Changing a minibinder against Protein ElaA

The target was Protein ElaA from Pararobbsia alpina.

Target sequence: MNWTCKTFNELSSTELYQILRARSAVFVVEQSCVRLDIDGKDERAVHLFAHEDGPMPIAAYARLSIGEDDEPEVWVDRLFTNAQRRGDGTAETLLEHVQHEVARRWPEHRVRLSAPTFLKAFYEQFRFKKIDGPYLDHGIPHIGMSWRAPVNVEVAVPTRAGRVLRRAPSSMGML

Starting binder sequence: MKKLEVLVDEIFDSKNPKEVIESFSKEEQKMVLDSFEKFFKSPLISDAKKQLEELIEFLEELQNQ

Every structure and binding effect described here was predicted by computation, not measured.

The V8L/S42A/L44T variant was predicted to bind less tightly than the starting design, which remained the template for further changes. In the binder's first helix, L8 covered the target's T117 and P141 just as V8 had. In the binder's loop, A42 lost serine's faint contact with target E30 and R86, while T44 only grazed R86, F118 and L119. These small differences did not clearly explain the decline.

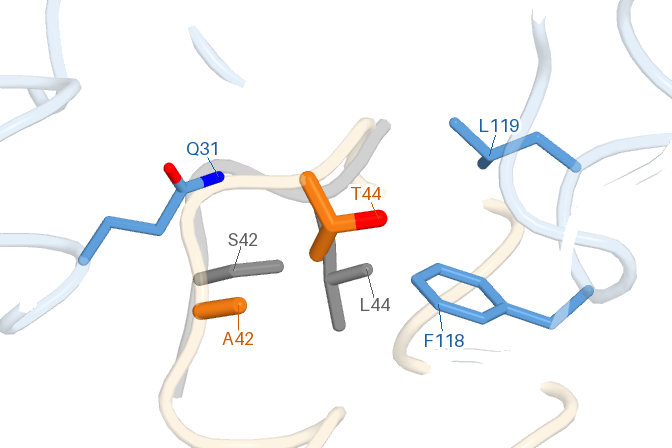
L44T and S42A near target Q31, F118 and L119, with old side chains gray, new ones orange and target residues blue. The close-ups each come from a single predicted structure, whose polar contacts are dashed; the description keeps to bonds found in a majority of the models.

Predicted status of D9E/F39N/L44R: affinity retained, template unchanged. E9 preserved the salt bridge to target K130, and N39 kept target F118 but lost I140. R44 reached much further than leucine, lying against target V26, F27 and P116 and hydrogen bonding to T81 through the backbone. Binder K38 and A48 also gained contacts, so gains and losses may have cancelled.

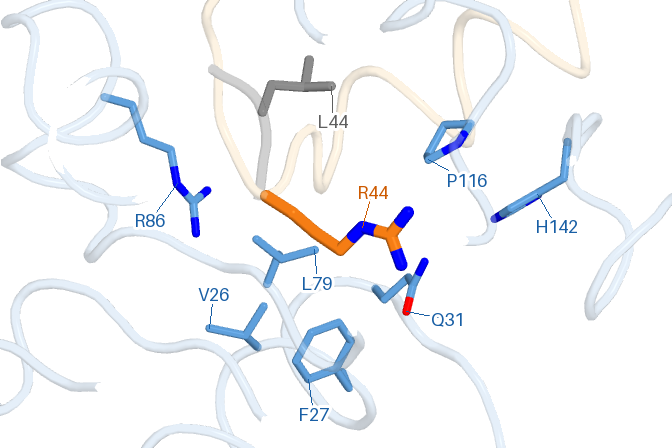
L44R with target V26, F27, Q31, L79, R86 and P116, the old binder laid onto the new pose.

For F12Y/F40H/K41D, we expected stronger binding, and this variant became the template. Y12, in the first helix, rested on target T117 and F118 as phenylalanine had. Neither H40 nor D41 held a steady contact, and lysine's light touch on target E30 disappeared. Removing an exposed hydrophobic ring from the loop may have helped, but the contacts did not account for the gain.

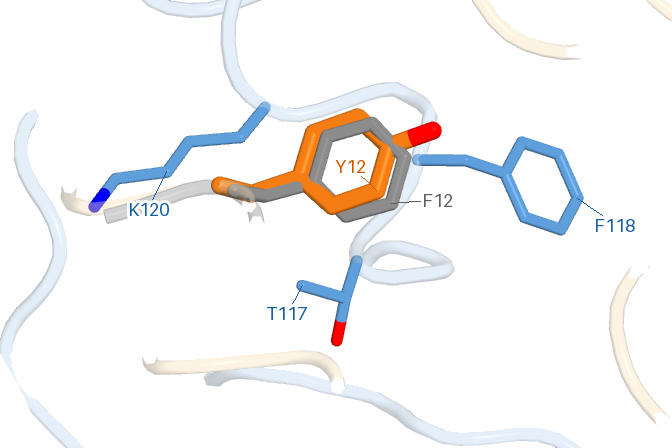
F12Y beside target T117, F118 and K120.

The F39H/P43L/I45V variant was modelled to bind more tightly than the template and replaced it. The binder shifted on the target. Where P43 had met target V26 and Q31, L43 settled against L79, F80 and F122, with a backbone hydrogen bond to T81. Leucine suits such a hydrophobic patch and, unlike proline, has a backbone NH to donate. H39 kept target F118 but left I140 and P141, and V45 traded A91 for L119 while keeping F122. Binder H40, D41 and S42 gained target Q31, F118 and F27, respectively, suggesting that the loop as a whole fitted better.

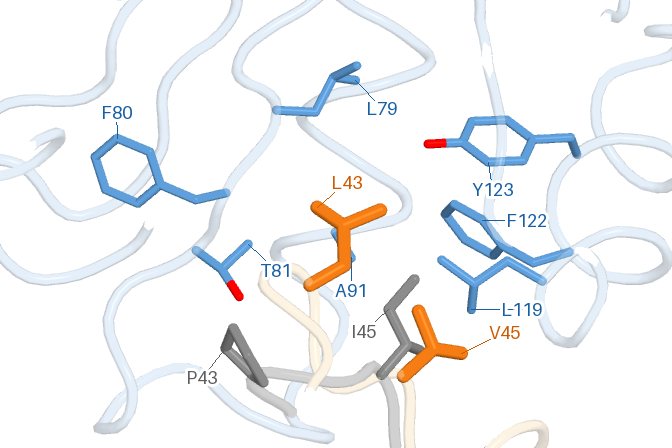
P43L and I45V with target L79, F80, T81, A91, L119, F122 and Y123, the old binder laid onto the new pose.

Predicted status of D9E/D41N/L43M: affinity diminished, template unchanged. E9 again paired with target K130, but the pose moved. M43 lay on target F118 instead of in leucine's patch, and N41 left F118 to brush E30. Binder H40 and S42 lost contacts too. Methionine is also hydrophobic, so the patch may have needed leucine's branched shape, although D41N could have contributed.

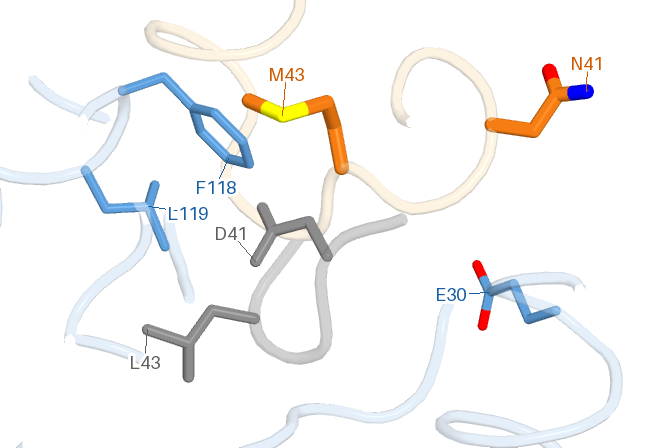
L43M and D41N with target E30, F118 and L119, the old binder laid onto the new pose.

For E5S/D9L/L43R, we expected much weaker binding than the template's. The short S5 no longer reached target P141. L9 touched more of the target but could not form the salt bridge to K130. R43 moved to target V26 and F27, and although it formed backbone hydrogen bonds with T81 and R86, its neighbors H40 and S42 lost contacts. Giving up an ion pair and a hydrophobic anchor together probably explained the size of the drop.

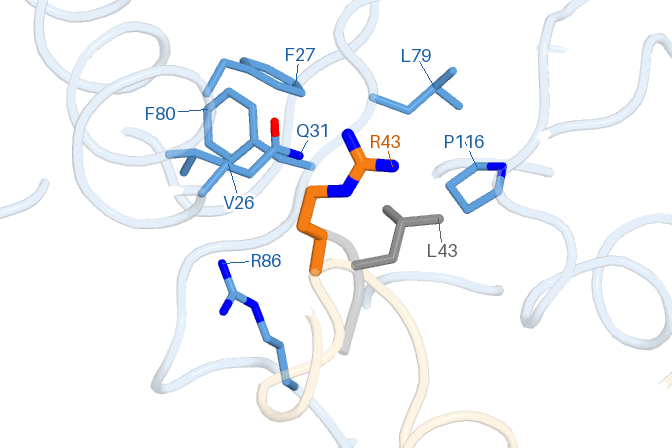
L43R with target V26, F27, Q31, L79, F80, R86 and P116.

The L4K/D9V/Y12F variant was predicted to bind far less tightly than the template. It could not be placed reliably on the target, so its contacts were unknown. In the template, L4 had rested on target P141, D9 had paired with K130, and Y12 had covered T117 and F118. Phenylalanine had served at position 12 before, making the new charge at 4 and the lost charge at 9 the likelier causes.

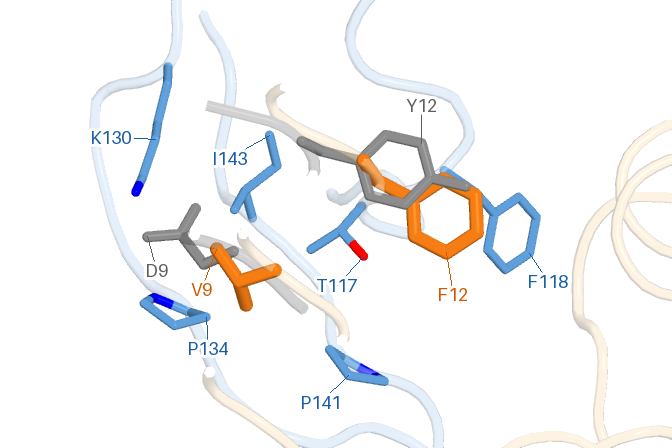
D9V and Y12F with target T117, F118, K130, P134, P141 and I143.

Predicted status of H39L/L44D/A48Y: affinity diminished, template unchanged. L39 stayed on target F118, and D44 lay against R86 without forming a salt bridge. In the binder's fourth helix, Y48 went well beyond alanine, meeting target L119 and F122 and hydrogen bonding to Q125. However, binder S42 lost target F80, and L43 lost L79 and its bond to T81. The added contacts apparently did not repay the disturbance to the loop.

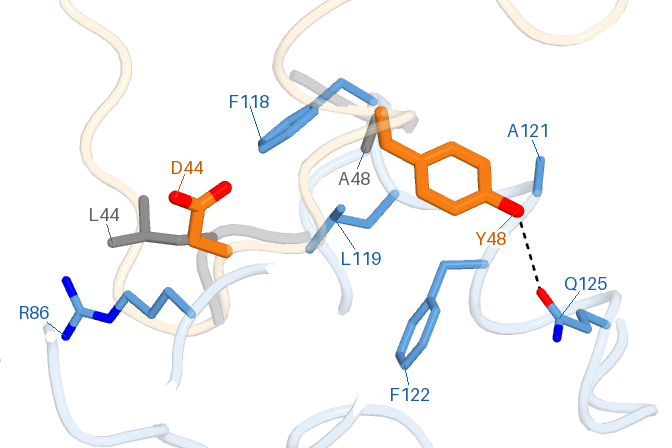
A48Y and L44D with target R86, F118, L119, A121, F122 and Q125.

For L4K/Y12R/D13S, we expected far weaker binding than the template's, and the modelled placement was too uncertain to interpret. The changes put positive charges where binder residues had covered target P141, T117 and F118, and removed D13's salt bridge to K120. Both variants carrying L4K had lost a clear pose, but neither tested it alone.

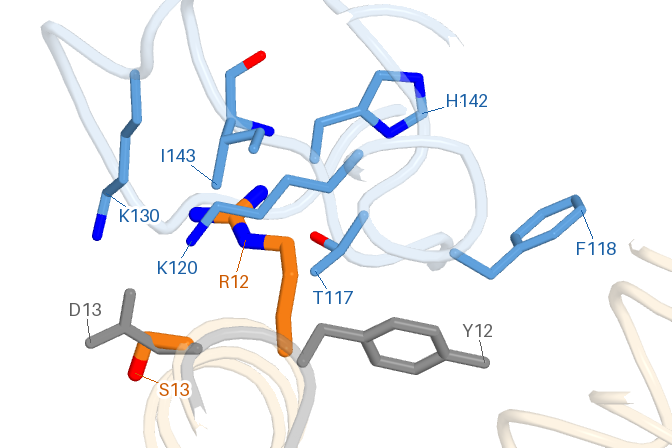
Y12R and D13S with target T117, F118, K120, K130, H142 and I143, the variant laid onto the earlier design's pose.

The S35M/S46H/A48V variant was modelled to bind less tightly than the template. Each larger side chain firmed up a marginal contact: M35, in the third helix, with target P141, H46 with G87, and V48 with F118 and L119. Yet binder D41 left target F118, and S42 lost F27 and its hydrogen bond to the L79 backbone. Extra bulk around the loop may have nudged it out of place.

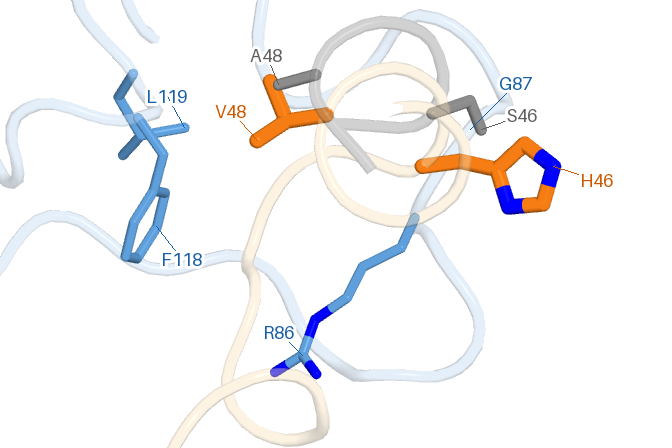
A48V and S46H with target R86, G87, F118 and L119.

Predicted status of E5A/V8N/S46Y: affinity diminished, template unchanged. A5 kept target P134, Y135 and L136 but fell short of P141. N8 put a polar amide against target T117 and P141, a site probably better suited to valine, and Y46 found no lasting partner. In the loop, S42 lost target F27 and L43 lost F122.

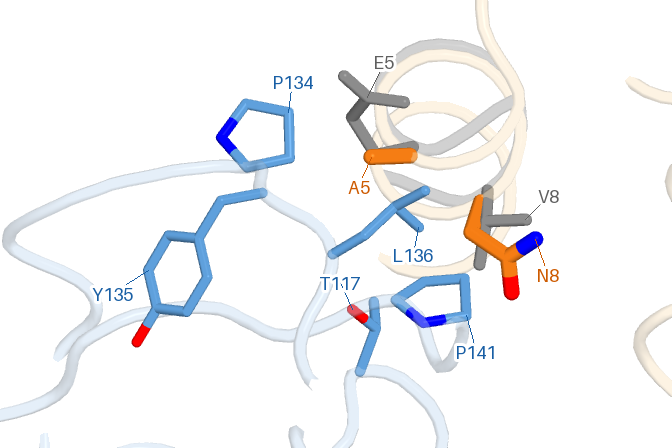
E5A and V8N with target T117, P134, Y135, L136 and P141.

For E5Q/S35G/D41E, we expected much weaker binding than the template's. The pose shifted, and Q5 kept target P134 and P141 but lost Y135 and L136. G35 and E41 made no steady contact, so position 41 gave up target F118, and binder H40 and S42 lost contacts as well. Glycine can destabilize a helix, which may have compounded two seemingly conservative changes.

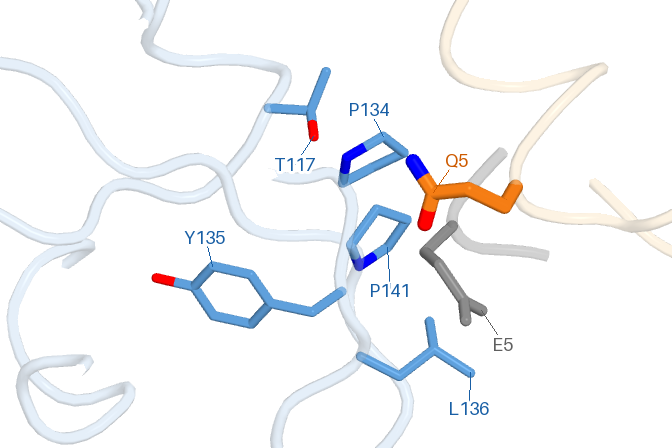
E5Q with target T117, P134, Y135, L136 and P141.

The S35Y/D41Y/L43F variant was predicted to bind less tightly than the template. Y35 gained target I140 and P141, and Y41 remained on F118. F43, however, left the L79, F80 and F122 patch and only skimmed T81 and R86, while binder H40 and S42 again lost contacts. Like methionine and arginine, the rigid ring seemed a poorer fit there than leucine.

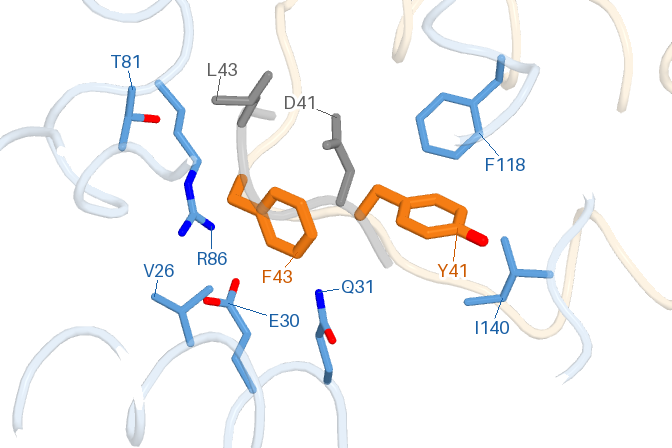
L43F and D41Y with target V26, E30, Q31, T81, R86, F118 and I140.

Predicted status of E5M/Y12M/H40T: affinity diminished, template unchanged. Both methionines kept the target partners of the residues they replaced. The visible losses were in the loop, where T40 let go of target Q31, S42 lost F27, and L43 lost F122 and its bond to T81. Histidine may have helped seat the loop, though the methionines could also have fitted less well.

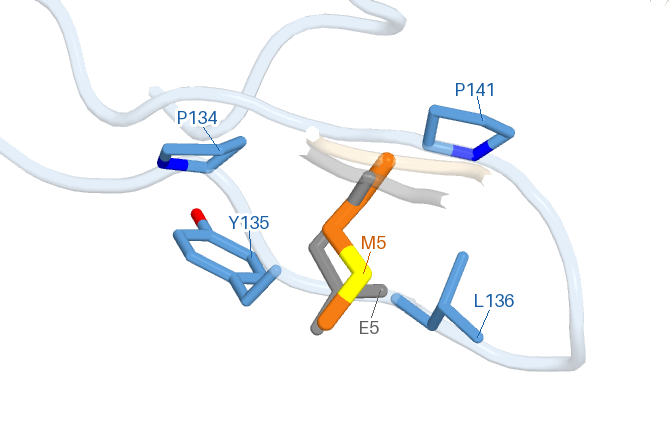
E5M with target P134, Y135, L136 and P141.

For S42P/K49Q/L52M, we expected stronger binding, and this variant became the template. P42 gave up serine's hydrogen bond to the target's L79 backbone but kept F27, F80 and the backbone bond with T81. Proline restricts backbone motion and may have held the loop in its bound shape. In the fourth helix, M52 reached target F118, which leucine had not, while position 49 still made no steady contact. Loop stiffening and the new contact could each have contributed.

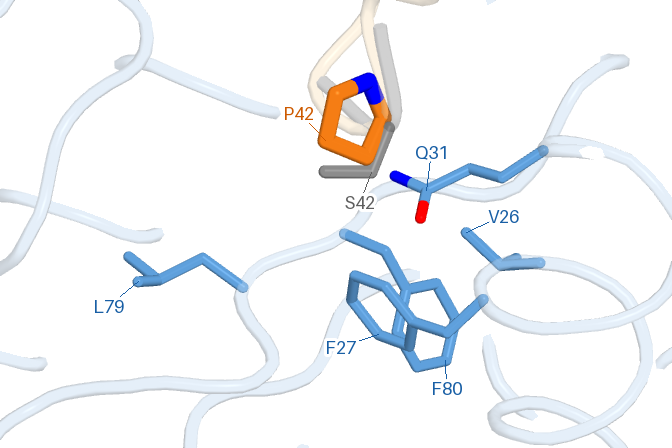
S42P with target V26, F27, Q31, L79 and F80.

The E5A/D41N/L44I variant was modelled to bind less tightly than the new template, which was kept. A5 again lost target P141, while N41 stayed on F118. I44 moved from target A83 to R86 and formed a backbone hydrogen bond with G87, and binder P42 added contacts of its own. But L43 lost target F122 and its bond to T81, which probably outweighed those additions.

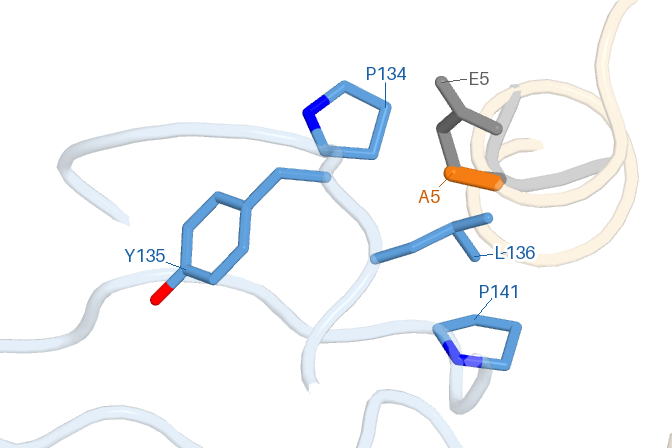
E5A with target P134, Y135, L136 and P141.

The best design overall was the S42P/K49Q/L52M variant, which also carried F12Y/F40H/K41D and F39H/P43L/I45V. It had a confidently modelled interface and was predicted to bind far more tightly than the starting design.

Final binder sequence: MKKLEVLVDEIYDSKNPKEVIESFSKEEQKMVLDSFEKHHDPLLVSDAQKQMEELIEFLEELQNQ

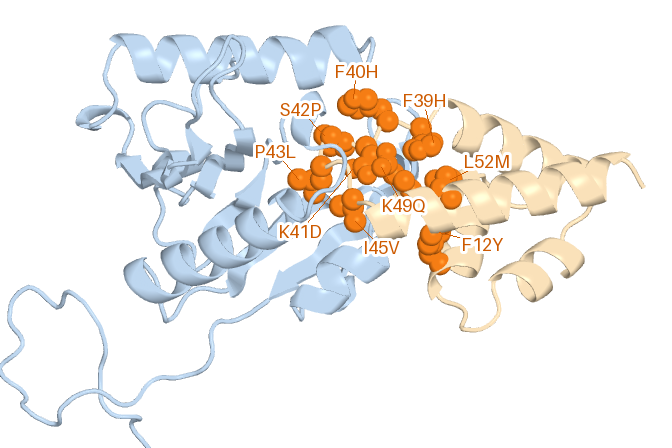
The final complex, with the target pale blue, the binder pale orange and side chains that differ from the start as orange spheres.

The predictions favored a binder that held this target with both its first helix and its loop, although changes were always tested in groups, so single-position preferences remained inferences. On the helix, they favored hydrophobic L4 and V8 against target P141, glutamate at 5 spanning P134, Y135, L136 and P141, an aromatic ring at 12 on T117 and F118, and acids at 9 and 13 facing K130 and K120. In the loop, they favored leucine at 43 against target L79, F80 and F122, proline at 42 on F27 and F80, and backbone hydrogen bonds from both to T81. Support came from H40 at target E30 and Q31, V45 on L119 and F122, and H39, D41 and M52 around F118. The predictions disfavored positive charges on the helix's hydrophobic contacts, loss of its acids, the replacements tried for L43, and added bulk that gained peripheral contacts while unseating the loop.